The target is a bacterial nucleoside diphosphate kinase, an enzyme that transfers a phosphate from nucleoside triphosphates to nucleoside diphosphates.

Target sequence: MEKTLVLVKPDAFKAHHTGDIVKRYEDEGLQLLAMRMMKMTKEVAAKHYEEHIGRPYYGELETFMTSGPIVAMVLAGEGAIAKVREINGKTDPAEAAEGTIRKLYAASKGENAVHASDSPESAAREIHIFFNETEIFD

The starting design is a 70-residue minibinder: QPPRRYTRAEIAAIRADYAAMRRARLRRRVRAAGETDPGEIERLVERTVREHPDPFAALVDWILEQLLEQ

Structure prediction before any mutation:
């Protein structure tokens, strides 16, 4: 069954949206295989955003993602990668469809509540940044 | 300390570099899926870019707007 990585970002965590976000994924039929509240350290950010290291925007991205706790999770389901991205909505909350996570909880393009893997290749890489095989209950 | 500011020309170059990175990543995926014809690879990449907006690019653009020289 297809798996994807999802992060509840520091903005949504601080605003107390974690429970509603997890519930929404489960209500849509996605299976929760792993979940961990953690700090995104500079080291983890460098692994997650490795393609962006050295780019002019990297410092601001790092500052935002390390600014507070996150919740990492692995979700599974048929077409889970695309399904989670539909549930999340477009990055800009002004353009997100009604009822999507970003429409409900995001404040801006930068404070946009959630991250989700964009491909099977990205999902495989990202899952192993945040979770050991023994922490994934598949 | 305050982040470095960039001219409009510098911001455009940073956006172009990001777009090139995304296209290179898409080429690798198309090749990994088994396509070997260079013309078909480019056609599939351009279709993907056109049809599937990159949500991370919006975040990058938002950050770059904060870094633009006044």

The site on the target spans several helices and loops. It offers aromatic and nonpolar surface at Y49, H52, P56, Y57 and L61, charges at E51, R55 and D118, and polar loop surface around T91 and K109. The binder meets it with helix 1, helix 3 and the loop leading into helix 3.

All structures and effects on binding here are computed predictions, not measurements. Each variant is compared with the reference, meaning the best design so far, and every substitution is in the binder.

The A58G variant, written A58->G, is judged against the starting design, and its predicted binding is worse. In helix 3, alanine rests against target T91, whereas glycine only grazes target T91, K109 and G110. Binder F56 also loses contact with target L61. The lost packing may outweigh a new backbone hydrogen bond from binder P53 to target R85, and the reference is unchanged.

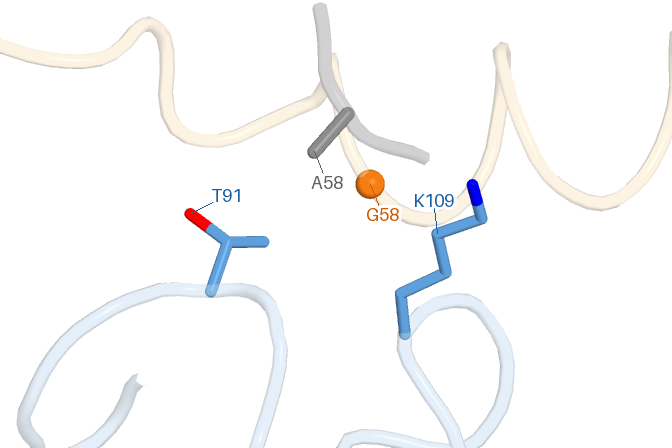
A58->G beside target T91 and K109, with the old side chain in gray, the new one in orange and target residues in blue. The close-ups each come from a single predicted structure, whose polar contacts are dashed; the text goes by what most predictions agree on, which may be fewer bonds.

For D17->M, the computed verdict is a greatly impaired binder. The aspartate in helix 1 forms a salt bridge with target R55. Methionine has no charge to offer the arginine, and the variant cannot be placed on the target with any confidence. The charge pair probably helps anchor helix 1, so D17 stays.

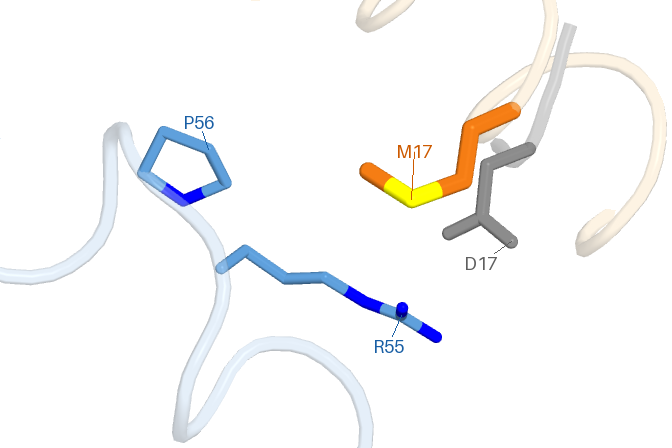
D17->M with target R55 and P56.

With P53->E, the target is expected to be held more tightly. Proline, in the loop before helix 3, makes no lasting contact. Glutamate lies against target K90 and T91 and hydrogen-bonds to both the side chain and the backbone of T91, while its own backbone bonds to target R85. A carboxylate is a good acceptor for hydroxyl and amide groups, which plausibly explains the gain. This variant becomes the reference.

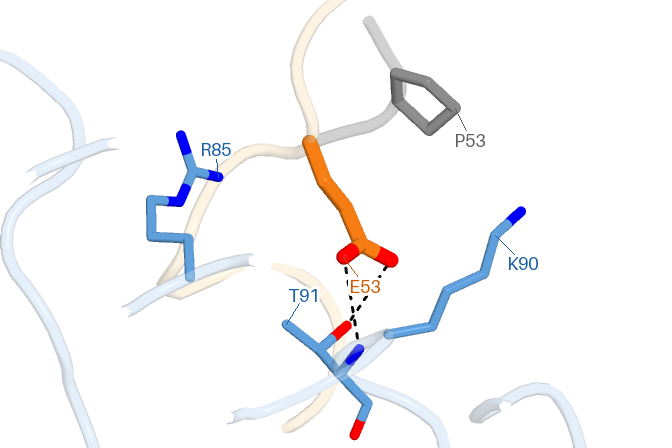
P53->E with target R85, K90 and T91.

R29->F is predicted to make a worse binder. In the reference, this helix 1 arginine hydrogen-bonds to target S119 and forms a salt bridge with target E121. Phenylalanine still touches both residues but makes neither bond. Simply covering this polar, acidic patch appears to be insufficient, and R29 is retained.

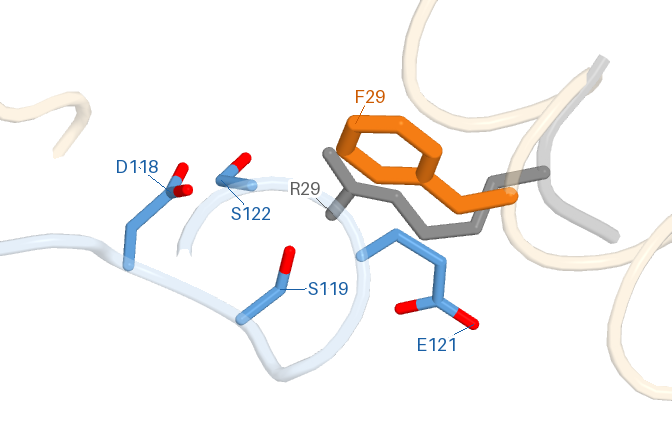
R29->F with target D118, S119, E121 and S122.

Under A58->G, now made alongside E53, modelled binding is better. Alanine sits against target T91 and K109, while glycine only brushes these and G110. Further along helix 3, binder D61 gains contact with target K109, and binder W62 with target E111. Removing the methyl group may let the helix settle against this loop once E53 holds the T91 region. A substitution can thus have opposite effects in two backgrounds. G58 joins E53 in the reference.

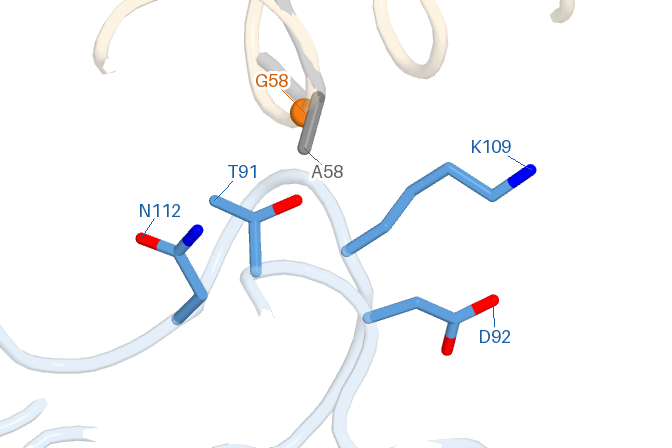
A58->G with target T91, D92, K109 and N112.

By prediction, Y18->T sharply lowers affinity for the target. The tyrosine in helix 1 leans on target H52. Threonine gives up that contact and hydrogen-bonds to target Y57, while binder D61 loses its salt bridge to target K109. The new bond seems poor compensation for a broad ring, and threonine is also less suited to a helix. Y18 stays.

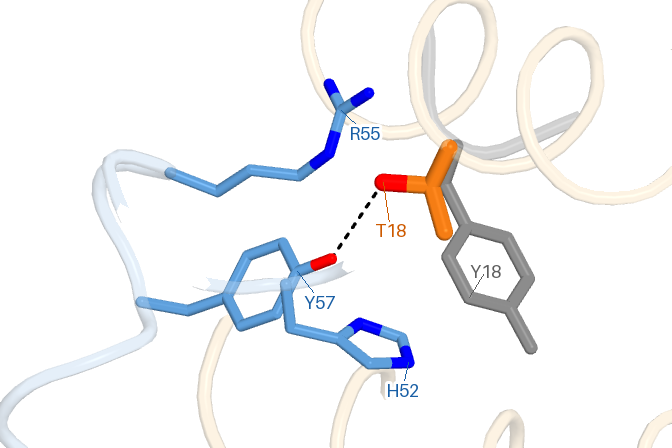
Y18->T with target H52, R55 and Y57.

Set against the reference, R25->P is predicted to bind far worse and is dropped. Arginine in helix 1 lies along target E51 and pairs with its charge, whereas proline keeps no stable contact. Binder R28 also loses its salt bridge to target E51, and binder R29 its bonds to target D118 and S119. Proline lacks the amide hydrogen a helix needs, so local distortion probably spreads the damage to these neighbors.

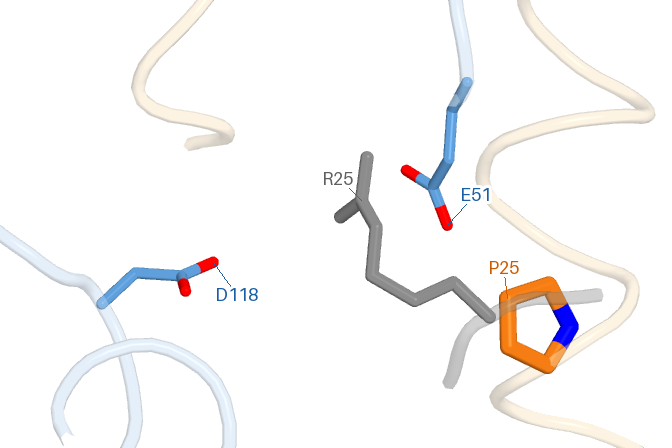
R25->P with target E51 and D118.

The computed verdict on R25->K is an impaired binder. Lysine preserves both the packing and the salt bridge with target E51, so its own contacts do not explain the result. Nearby, binder M21 loses contact with target H52, and binder R29 no longer packs against target S119. Arginine's broad, flat end may position the helix in a way that lysine's compact tip cannot. The reference keeps R25.

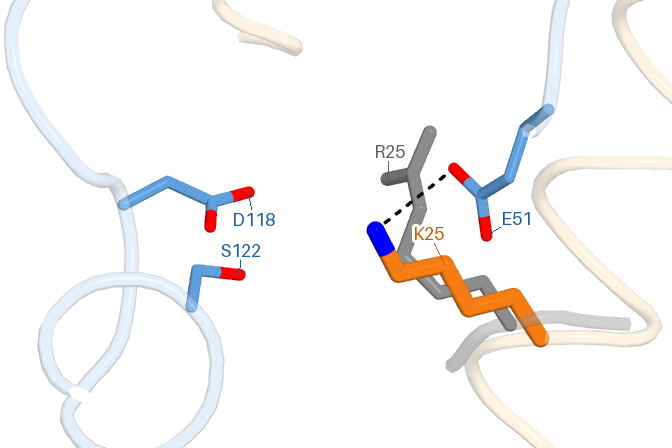
R25->K with target E51, D118 and S122.

Should R25->W be adopted, the target is expected to be held about as tightly. Tryptophan gives up the salt bridge but covers target E51 and H52. Binder R22 gains a salt bridge to target D118, while binder R29 loses its bonds to target S119 and E121. Taken with lysine and proline, this suggests that a large, flat group on an intact helix matters more at position 25 than charge alone. With no clear gain, the reference stands.

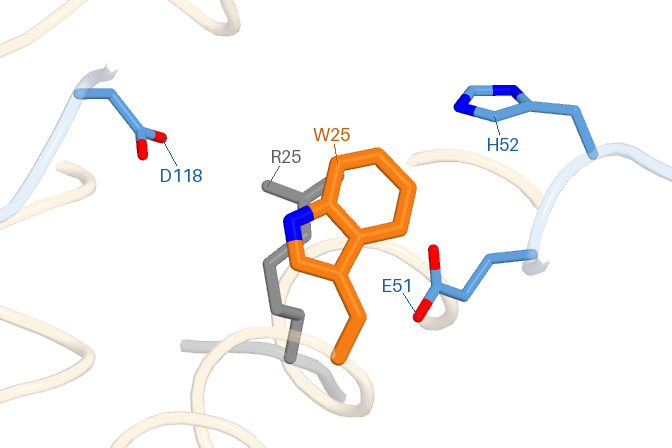
R25->W with target E51, H52 and D118.

F56->D is modelled as a better binder. At the start of helix 3, phenylalanine contacts target H48, Y49, H52 and H115. Aspartate keeps only Y49 and H52 but adds a hydrogen bond to H52, and binder R29 gains one to target S122. These target rings carry polar groups, so a hydrogen-bonding partner may suit them better than nonpolar bulk. Aspartate also tends to stabilize the first turn of a helix. D56 is carried forward with E53 and G58.

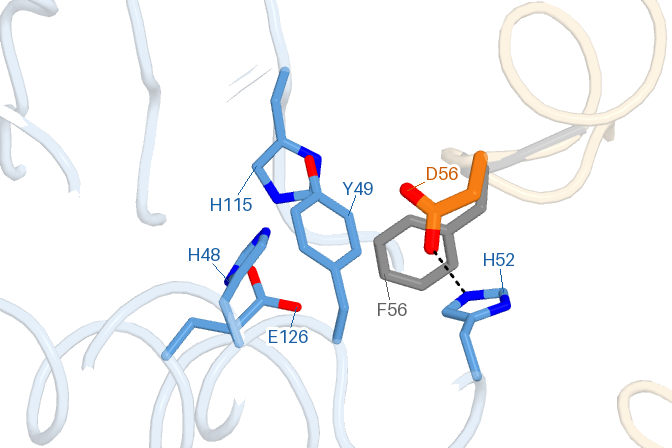
F56->D with target H48, Y49, H52, H115 and E126.

Under D54->N, predicted binding is worse. This loop aspartate sits near target D118, so removing its charge might look helpful. Yet asparagine only skims target E51, R85 and T91, and the contacts of helix 1 rearrange. Binder Y18 picks up target E51 and R55, binder M21 loses target R55, and binder R29 loses its bonds to target D118 and S122. Those losses may cost more than the repulsion does, and D54 remains.

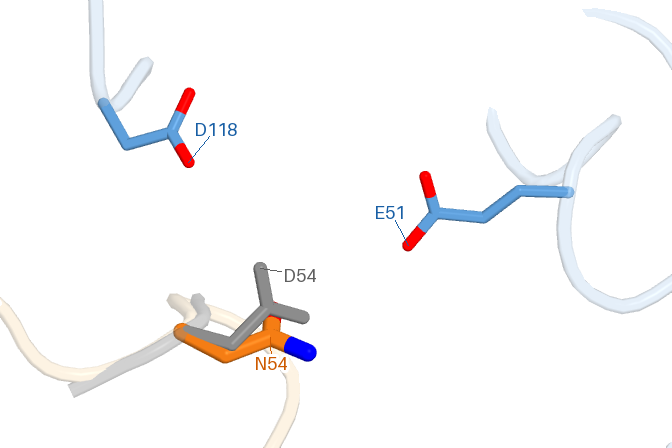
D54->N with target E51 and D118.

V60->A is computed to lower affinity greatly. Both valine and alanine touch target Y57 from helix 3, so the partner is unchanged, although binder D61 loses its packing against target K109. The contacts hardly account for so large an effect. Valine's extra methyl groups may fill space beside the ring that alanine leaves empty. V60 is kept.

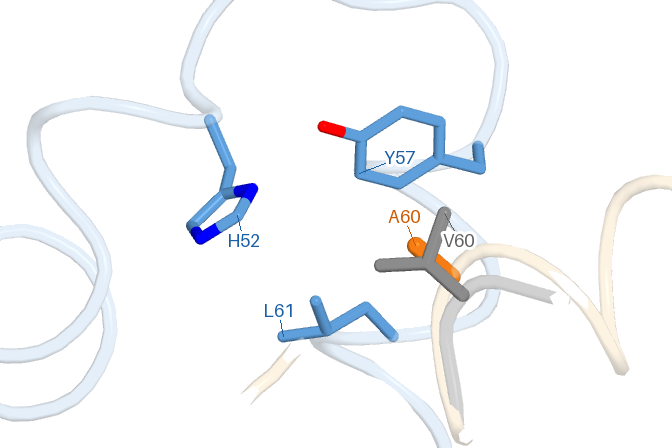
V60->A with target H52, Y57 and L61.

Compared with the reference, the E65->F variant has worse predicted binding and is set aside. The helix 3 glutamate forms a salt bridge with target K109. Phenylalanine finds no regular partner, and binder W62 loses contact with target E111. The cause could be either the missing charge or a bulky nonpolar ring in polar surroundings.

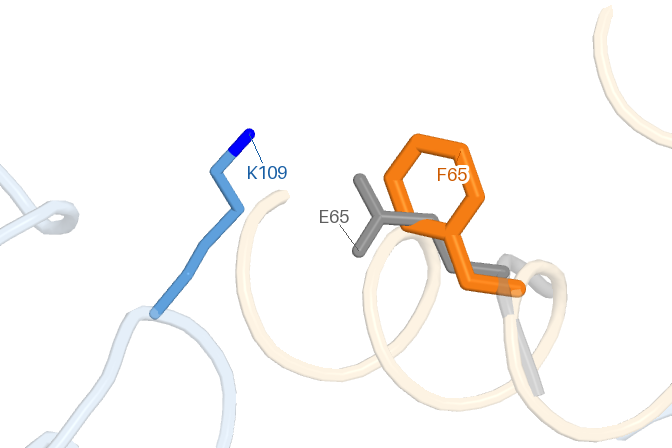
E65->F with target K109.

For E53->L, the prediction is a severely impaired binder. Leucine retains the backbone hydrogen bond to target R85, which needs no particular side chain. It loses the packing against target K90 and T91 and the hydrogen bonds to T91. New salt bridges from binder R22 to target E51 and D118 apparently cannot replace this polar attachment, so E53 stays.

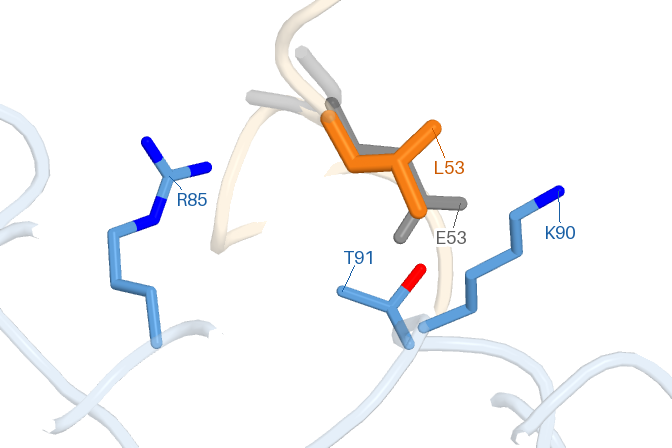
E53->L with target R85, K90 and T91.

With E53->F, the target is expected to be held more weakly. Phenylalanine keeps the backbone bond to target R85 and spreads over target R85, G89, K90 and T91, but it cannot make glutamate's hydrogen bonds to T91. Its wider packing may explain why it suffers less than leucine. The reference is unchanged.

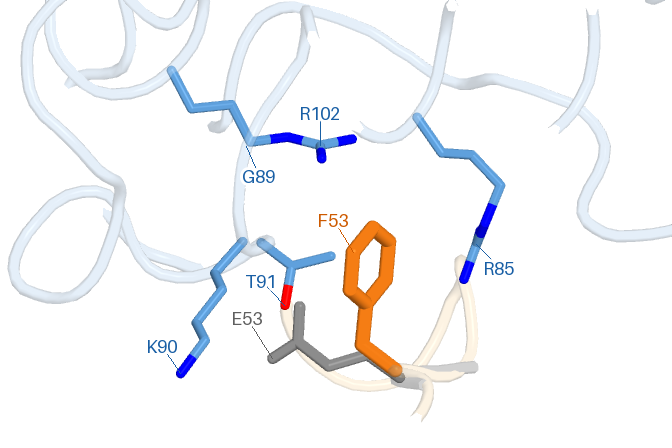
E53->F with target R85, G89, K90, T91 and R102.

E65->D is predicted to be a roughly neutral change. Aspartate is one carbon shorter than glutamate but still forms the salt bridge with target K109, and the other contacts hold. The flexible lysine can probably accommodate either length. E65 remains in the reference.

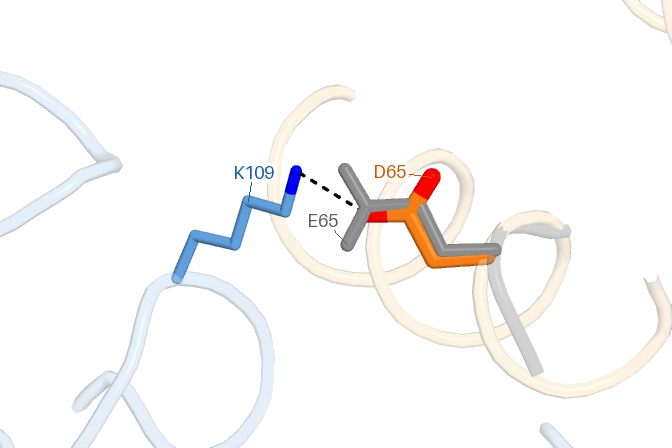
E65->D with target K109.

Under E65->Q, modelled binding is essentially unaffected, and the reference stands. Glutamine loses the salt bridge to target K109 and has no persistent contact, while binder L59 gains contact with target L61. The bridge therefore looks dispensable, which suggests that phenylalanine's penalty here comes from its bulk or nonpolar character.

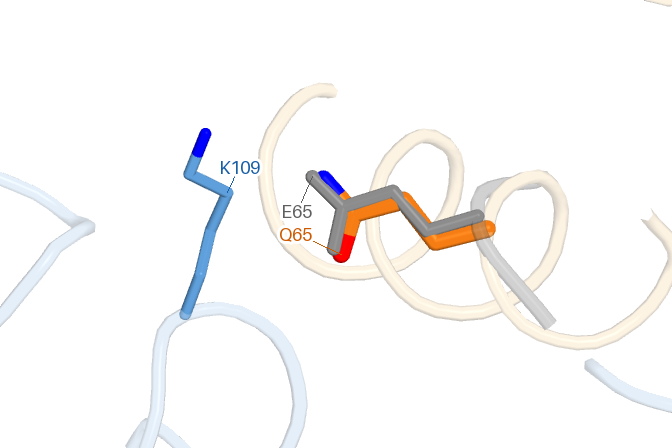
E65->Q with target K109.

By prediction, E53->D leaves affinity about the same. Aspartate no longer touches target K90, but it keeps the backbone bond to target R85 and the hydrogen bonds to the side chain and backbone of target T91. The backbone of binder G58 also gains a bond to that threonine. Both acids outperform leucine and phenylalanine, pointing to hydrogen bonding with T91 as the useful feature. E53 is retained.

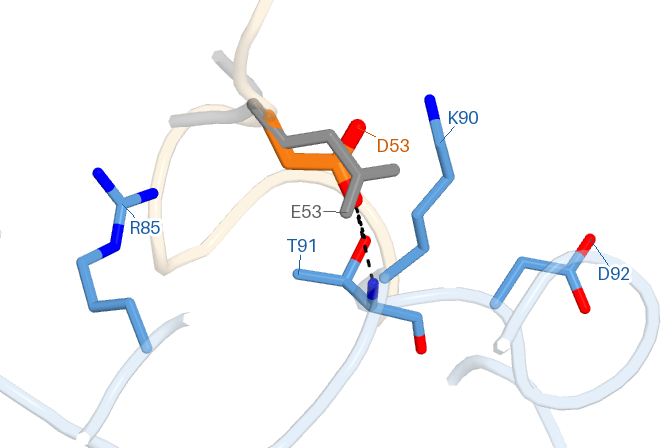
E53->D with target R85, K90, T91 and D92.

The best design overall carries P53->E, A58->G and F56->D. It is predicted to bind far better than the starting design, and its interface is modelled with confidence.

Final sequence: QPPRRYTRAEIAAIRADYAAMRRARLRRRVRAAGETDPGEIERLVERTVREHEDPDAGLVDWILEQLLEQ

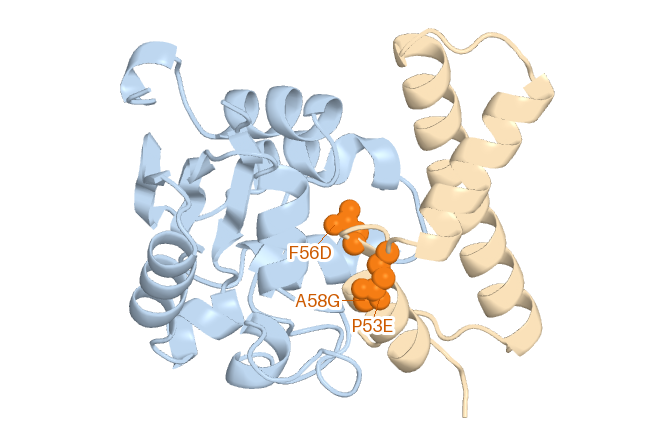
The whole final complex, with the target in pale blue, the binder in pale orange and the side chains that differ from the start as orange spheres.

Around the start of helix 3, the predictions favor well-placed hydrogen bonds over nonpolar bulk: glutamate or aspartate at binder position 53 for target T91, and aspartate at 56 for target H52. Glycine at 58 is favored only once E53 is present. Aspartate is preferred to asparagine at 54, despite the like charge of target D118.

Along helix 1, they favor an acid at 17 for target R55, tyrosine at 18 against target H52, a large, flat-ended arginine or tryptophan at 25 over target E51, and arginine at 29 for the target's D118, S119 and S122 patch. Helix 3 does better with valine at 60 against target Y57, supported by binder L59, W62, I63, L64 and L67, whose contacts are modelled but not tested by substitution. At binder position 65, a polar side chain appears sufficient, whether acidic or neutral.

The predictions argue against shrinking binder Y18 or V60, placing proline or lysine at 25, and putting nonpolar side chains at 17, 29, 53 or 65, where the target presents charges and hydrogen-bonding groups.